Interviewer: The target is the plasmid stabilization protein ParE: MSRNWVVRLTHQAELDVLDITKWTTEQFGALQADQYLETISLALEALTNGPETPVVKNRNELAPGICTLHIASYGRKASHFVVFRVSEEQVLDILRILHDRMDLSRHIPDSQFLPH

The starting binder is a nanobody: EVQLVESGGGLVQAGGSLRLFCAASGFDFKKASMAWLRQAPGKRREWVAYISYVFFRTYADSVRDRFTISRDNAKNTVSLQMNSLKPEDTAIYFCAAPEGANIVVRGGNLPFKHWGQGTQVTVSS

Predicted starting complex, target first:
Amino acid sequence: MSRNWVVRLTHQAELDVLDITKWTTEQFGALQADQYLETISLALEALTNGPETPVVKNRNELAPGICTLHIASYGRKASHFVVFRVSEEQVLDILRILHDRMDLSRHIPDSQFLPH
Amino acid sequence: EVQLVESGGGLVQAGGSLRLFCAASGFDFKKASMAWLRQAPGKRREWVAYISYVFFRTYADSVRDRFTISRDNAKNTVSLQMNSLKPEDTAIYFCAAPEGANIVVRGGNLPFKHWGQGTQVTVSS
Repeated sequence: MSRNWVVRLTHQAELDVLDITKWTTEQFGALQADQYLETISLALEALTNGPETPVVKNRNELAPGICTLHIASYGRKASHFVVFRVSEEQVLDILRILHDRMDLSRHIPDSQFLPH
Repeated sequence: EVQLVESGGGLVQAGGSLRLFCAASGFDFKKASMAWLRQAPGKRREWVAYISYVFFRTYADSVRDRFTISRDNAKNTVSLQMNSLKPEDTAIYFCAAPEGANIVVRGGNLPFKHWGQGTQVTVSS
């Protein structure tokens, strides 16, 4: 029996989603932004099955305990990584949602001091 | 104080559609995540749909592709469009808000601390 993981967005990850949504709306319109938001949501929902899947990459070189998931891993077109960590038993904290052309090492916050 | 008032329930034939509404007050609606729950006779209350304040939408597997949750931040309302209704959808439907939680992707295990009196949906064969 697979246990459901709680997937939480940190405040910074919430801001990342808002920024992505605003930019996509401005460039492509509200329909495209809604569709991209659904794409992000489905990738995050997949994490409720736990982080031990082939599409999740351990990125300890960025910071201890950091994992990434490219949102396109589930077959939809996407240009963002989800940056997350396991913060408690069966709880994932989404730290950032960053464009895949960014240097992730420059944009990962000090997650040990962030509130949930 | 937080108030959530559901409306739009009724009797509908299988295969039909119905739209539920929830009027919210007493909190900063724009910053709140919202959900629909339901309770069928003899069953536990179960999560149906969730919409975050950043417009993530997630659904219980039993309603995915048939139900659509929406929010209108100008009117402080949440709605649930229910299509292709089945007798198994018969339940009291509740609009709900989690207590002070961060945005979560799935509403299933959230502690929903506020919900309304509910609106009855009955789907006949």

Where do they meet?

Designer: Mostly at the binder's CDR2 loop, which lies against a helical surface of ParE. Numbering runs sequentially along each chain, without an antibody scheme. Binder Y53 rests on target E14, V54 on target V17 and L18, and F56 on a largely hydrophobic patch around target I40. Binder R57 makes a backbone hydrogen bond to target S41, while binder T58 and framework R64 both meet target E45. In CDR3, V105 touches V7 on a target strand. Every structure and outcome here is computed, with nothing measured in an assay.

Interviewer: In the first round, does T58D help or hurt?

Designer: It hurts, by prediction. Binder T58 packs against target E45, and with aspartate there the model cannot place the nanobody reliably. A likely reason is repulsion between the two carboxylates. The starting design remains the reference, the best so far, against which each round is judged.

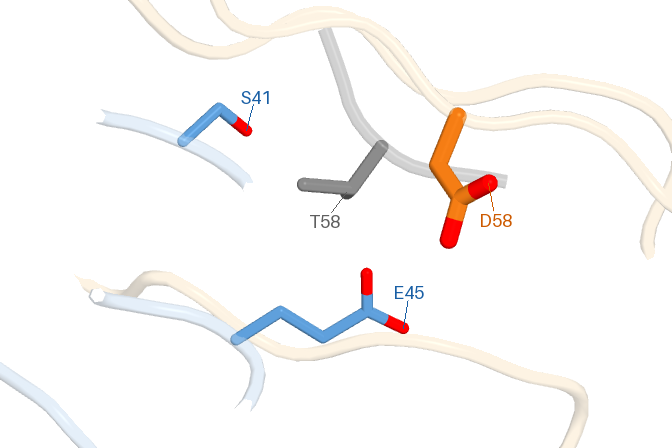
Binder swap T58D beside target S41 and E45, with the old side chain gray, the new one orange and target residues blue. Dashes in these pictures mark polar contacts in a single prediction; some don't hold up in repeat predictions, and the text doesn't count them.

Interviewer: Tell me whether Y53F+V105T affects binding.

Designer: It seems to: predicted binding weakens. Binder Y53, against target E14, loses its hydroxyl, while binder V105, against target V7, gains one. The first swap removes a potential partner for an acid, and the second makes a greasy contact more polar. Either could matter, but they come together and leave no dependable structure to inspect.

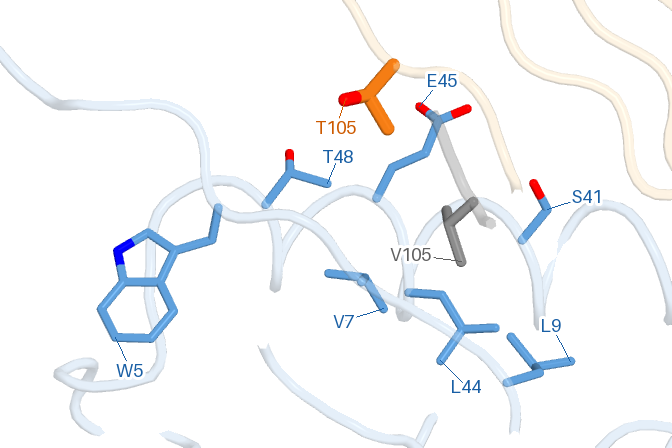
Binder swap V105T, laid onto the earlier design's pose, near target V7, L44 and E45.

Interviewer: Can I order F56T without worrying about losing binding?

Designer: No, binding is expected to drop. The binder's F56 ring spans target L9, V17, I40, S41 and L44. Threonine is short and partly polar, so it probably covers that patch poorly, though the variant's placement is uncertain.

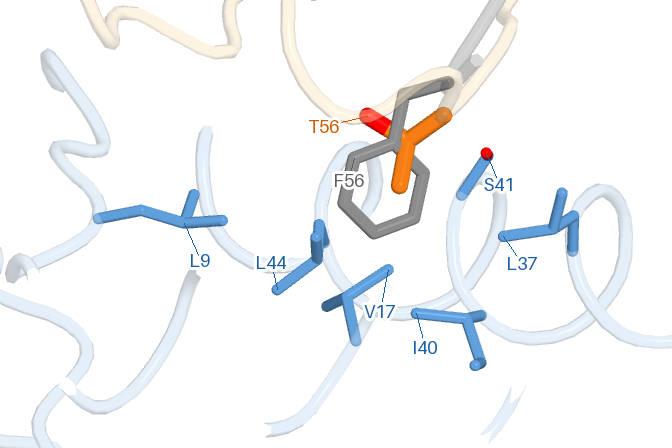
Binder swap F56T among target L9, V17, L37, I40, S41 and L44.

Interviewer: Does F56Q represent an improvement?

Designer: No, a predicted regression, again without a trustworthy arrangement of the two proteins. Glutamine reaches farther than threonine, but offers an amide to the hydrocarbon side chains that the ring covers. That suggests length alone doesn't satisfy this patch.

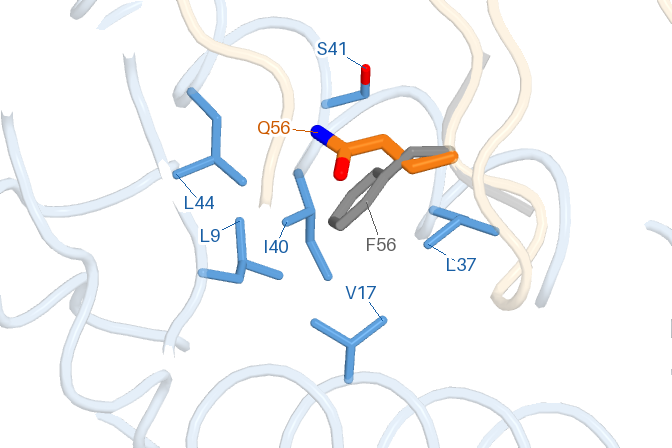
Binder swap F56Q, laid onto the earlier design's pose, near target V17, I40 and L44.

Interviewer: Is F56L worth synthesizing if my goal is tighter binding?

Designer: Yes, likely worth it: modelled binding improves. Binder L56 keeps target V17 and I40, gives up L9, S41 and L44, and reaches L37. CDR3 also gains contacts: binder N102 hydrogen-bonds to target E14, I103 meets target V6, and V104 meets target L44. My inference is that leucine keeps the hydrophobic character that threonine and glutamine sacrifice, while leaving CDR3 more room than the ring does. F56L enters the reference.

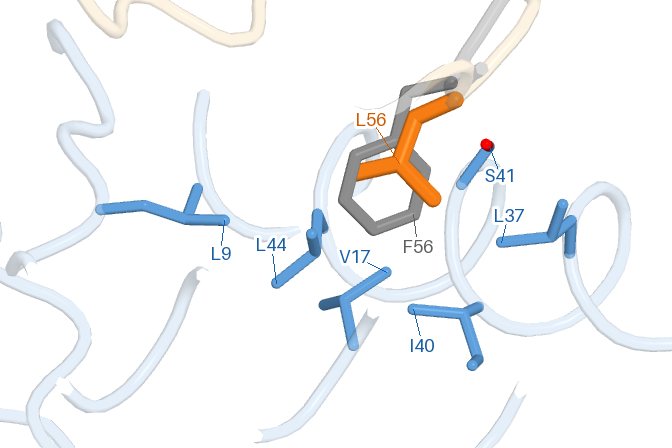
Binder swap F56L among target L9, V17, L37, I40, S41 and L44.

Interviewer: True or false: on this new reference, T58D would cost some binding.

Designer: True, the prediction is a loss. Binder T58 still lies against target E45, and the aspartate variant again has no well-defined docking position. Changing binder position 56 apparently does nothing to ease the suspected charge conflict.

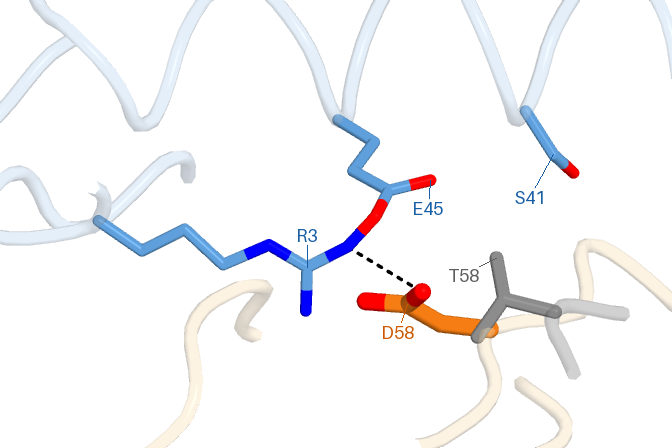
Binder swap T58D with target R3, S41 and E45.

Interviewer: Does R57Q+N102Y help or hurt?

Designer: It hurts in the model. In the reference, binder R57 has a salt bridge to target D34 as well as its backbone bond to S41. Binder N102 pairs backbone to backbone with target L9 and hydrogen-bonds to E14. Glutamine lacks the charge for a salt bridge, and a bulky tyrosine might disturb the pairing. The resulting complex is too uncertain to show either effect, and I can't divide the blame.

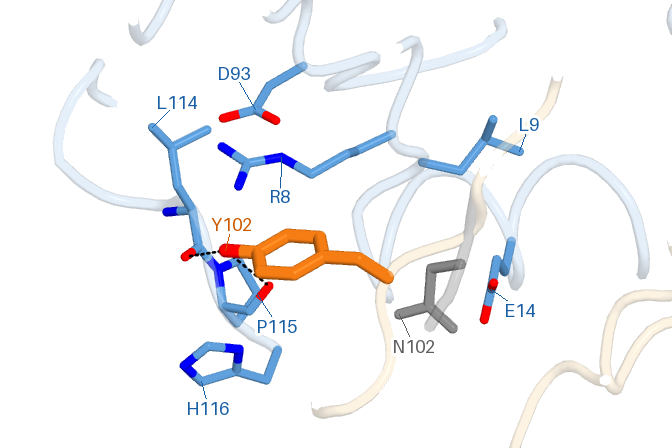
Binder swap N102Y near target R8, L9, E14 and H116.

Interviewer: Tell me whether Y53R changes how the nanobody binds.

Designer: It seems to: computed binding improves. Binder Y53 packs against and hydrogen-bonds to target E14, whereas arginine forms a salt bridge with it. Matching the acid with a full positive charge plausibly explains the gain. Elsewhere, binder L56 picks up target S41, while binder V104 and R106 lose touch with target L44 and R3, respectively. The reference is now Y53R+F56L.

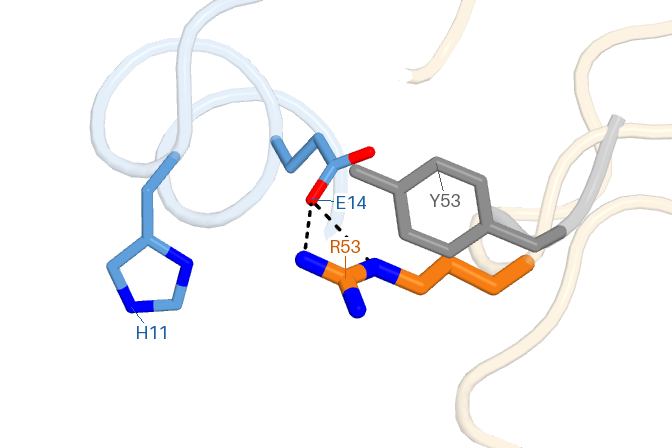
Binder swap Y53R beside target H11 and E14.

Interviewer: Can I order R57K without risking binding?

Designer: Yes, binding is predicted to hold about steady. Lysine keeps the backbone hydrogen bond to target S41 but loses arginine's salt bridge to target D34. That bridge therefore seems to contribute little, at least while the position stays positive. With no gain, the reference keeps R57.

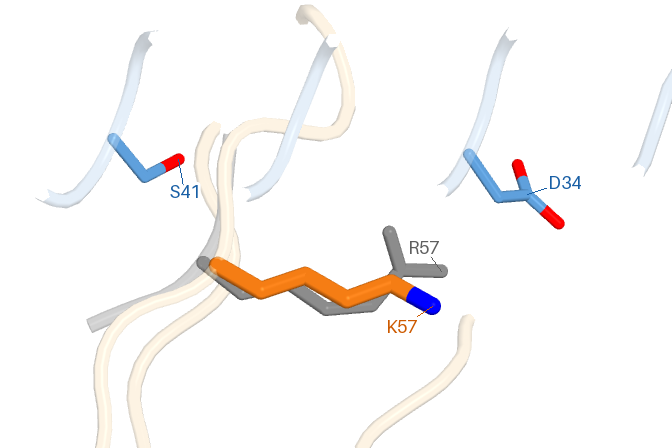
Binder swap R57K with target D34 and S41.

Interviewer: Is V54N an improvement?

Designer: No, a large predicted regression. Binder V54 nestles against target E14, V17 and L18, and with asparagine the model finds no convincing fit. The residues are not very different in size, so polarity is the likelier problem: an amide gives up water there and gets no hydrogen bonds back from valine or leucine side chains.

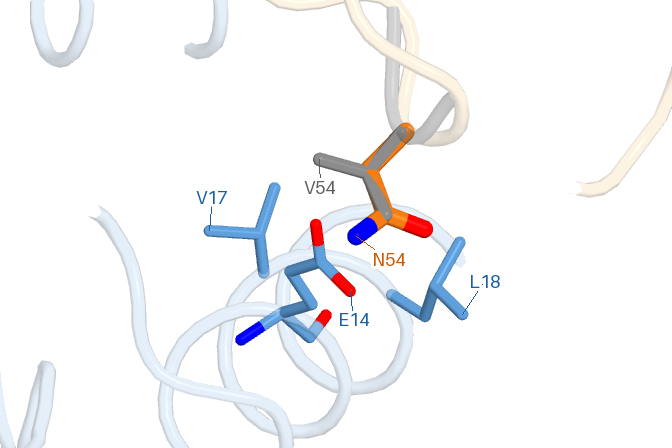
Binder swap V54N, laid onto the earlier design's pose, beside target E14, V17 and L18.

Interviewer: Is R57Y+V105W worth making for tighter binding?

Designer: No, it is expected to bind worse. Binder Y57 keeps the backbone bond to target S41 and trades the D34 salt bridge for packing against target E38. Binder V105 only grazes target V6, V7 and T48 in this reference, while tryptophan settles on target L44. Binder N102 also gains target H116. These contacts don't explain the decline, and they show that added packing need not mean a better design.

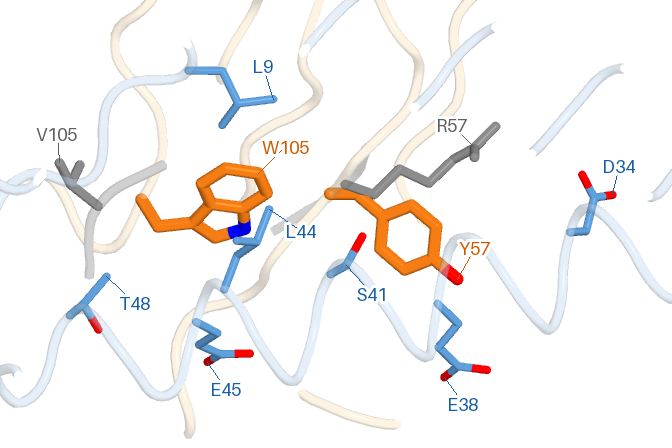
Binder swaps R57Y+V105W with target D34, E38, S41, L44 and T48.

Interviewer: True or false: N102E+G107P would cost the binder some of its grip.

Designer: False; the predicted gain is large. Binder N102 contacts target L9 and E14, whereas E102 lies along target R8 and forms a salt bridge with it. Binder I103 takes over the backbone pairing with target L9, and its packing moves from target V6 and R8 to L9 and E14. Binder V104 loses its backbone bond to target V7. It looks as though CDR3 slides one residue along the target strand.

Binder position 107 has no lasting target contact before or after, though proline could stiffen the loop. Neither swap can take sole credit, and both join the reference.

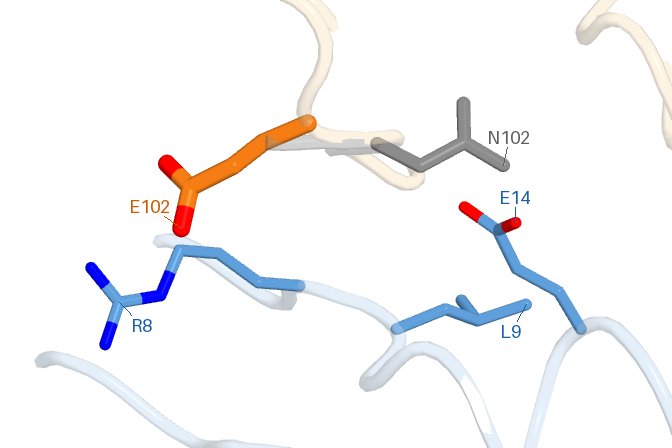
Binder swap N102E beside target R8, L9 and E14.

Interviewer: Does V54I+F56H+E102D, which on this reference means V54I+L56H+E102D, help or hurt?

Designer: It hurts predicted binding. Binder I54 touches the same target residues as valine. Binder H56 hydrogen-bonds to target S41 but loses leucine's contacts with target V17 and I40. Binder D102, a carbon shorter than glutamate, scarcely reaches target R8 and loses the salt bridge. The backbone bond from binder R57 also goes, and binder T58 and R106 stop packing against target E45, although T58 gains a hydrogen bond to it. The losses at 56 and 102 are plausible causes, but neither is isolated.

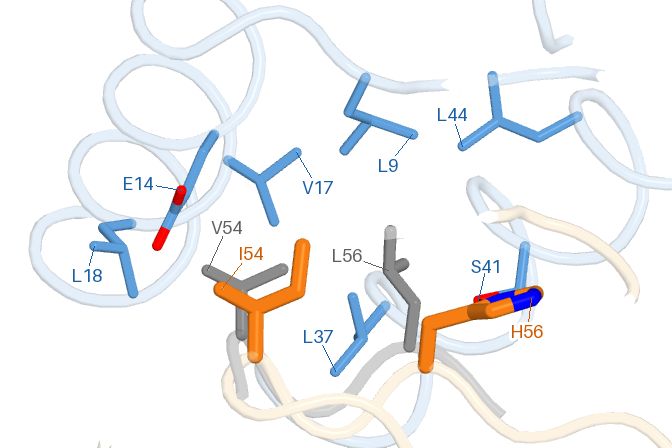
Binder swaps V54I+L56H near target E14, V17, L18, L37 and S41.

Interviewer: Tell me whether F55Y+T58Q+R106Y affects binding.

Designer: It seems to: modelled binding weakens. Binder position 55 just brushes target L37 with either ring. Binder Q58 only skims target S41 and E45, losing threonine's closer contact with E45. Binder Y106 rests on target V6 and T48, ending arginine's proximity to the like-charged target R3 but also its salt bridge to E45. Binder D65 also comes near target E38, another acid. A looser hold on E45 may be responsible, though the three swaps can't be separated.

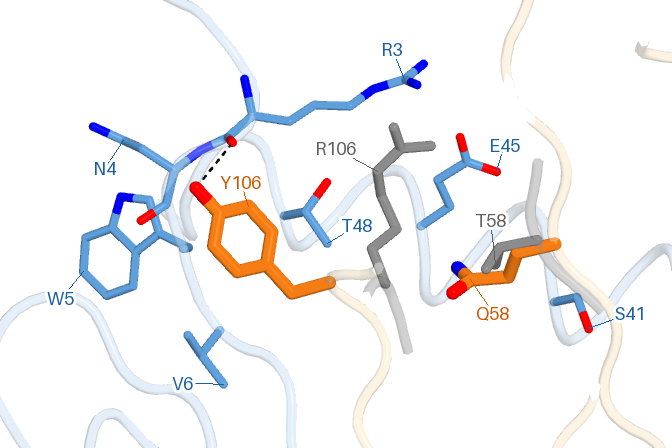
Binder swaps T58Q+R106Y with target R3, V6, S41, E45 and T48.

Interviewer: Can I order K31D+F55R+I103V without worrying about a loss?

Designer: Yes, binding is expected to improve, although the contacts don't say why. Binder position 31, in CDR1, makes no consistent contact either way, and position 55 still only grazes target L37. Binder V103, like isoleucine, pairs with the backbone of target L9 and packs against L9 and E14. All three swaps pass into the reference together.

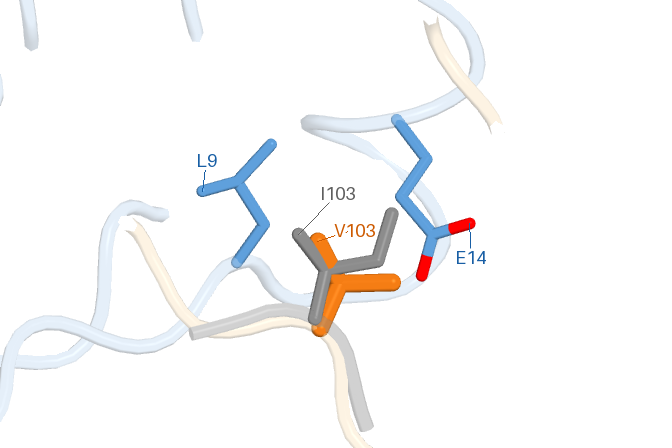
Binder swap I103V beside target L9 and E14.

Interviewer: Does T58E represent an improvement?

Designer: No, a large regression in predicted binding. Glutamate still packs against target E45, as threonine does, but now places a negative charge beside it. Binder D61 ends up near E45 too, while binder L56 loses target L37 and binder R106 stops packing against target R3. Together with both T58D rounds, this points to charge repulsion. The reference keeps T58.

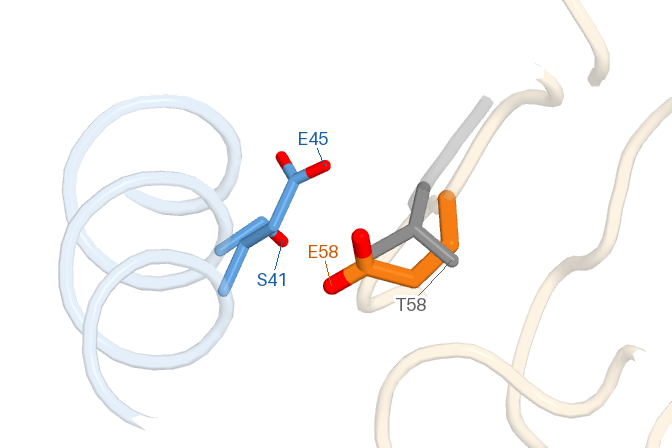
Binder swap T58E beside target S41 and E45.

Interviewer: Which design comes out best overall?

Designer: The one carrying K31D+Y53R+F55R+F56L+N102E+I103V+G107P. It is predicted to bind far better than the start, with a confidently modelled interface. Its sequence is: EVQLVESGGGLVQAGGSLRLFCAASGFDFKDASMAWLRQAPGKRREWVAYISRVRLRTYADSVRDRFTISRDNAKNTVSLQMNSLKPEDTAIYFCAAPEGAEVVVRPGNLPFKHWGQGTQVTVSS

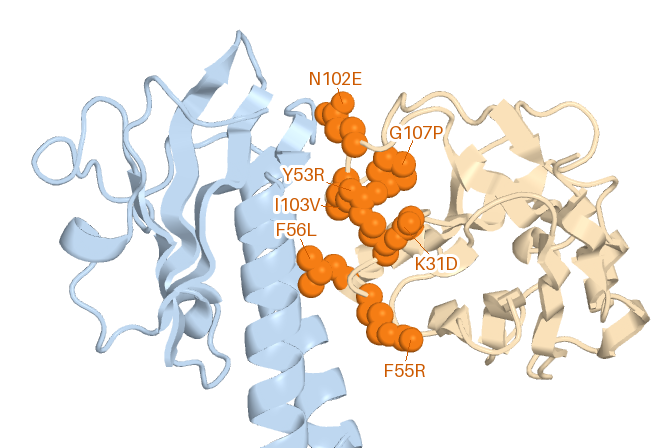
The whole final complex, with the target pale blue, the binder pale orange and side chains that differ from the start as orange spheres.

Interviewer: So what does this target want from a binder?

Designer: The predictions favor a compact hydrophobic center bordered by complementary charges. In CDR2, that means aliphatic side chains: valine at 54 against target V17 and L18, and leucine at 56 against target V17, L37 and I40. Beside them, they favor arginine at 53 for target E14. Binder position 57 supplies a backbone bond to target S41, with arginine and lysine doing about equally well.

In CDR3, the favored design pairs the backbones of V103 and V105 with target L9 and V7, and has a glutamate at 102 long enough to reach target R8, although that swap's benefit appears only together with P107. Around target E45, it keeps a small, neutral T58 and salt bridges from binder R64 and R106, while framework D61 pairs with target R3.

The predictions argue most clearly against polar replacements at binder 54 and 56 and acids at 58. Large aromatics at 57, 102, 105 and 106 also appear in poorer designs, but only alongside other swaps, so that warning is less certain.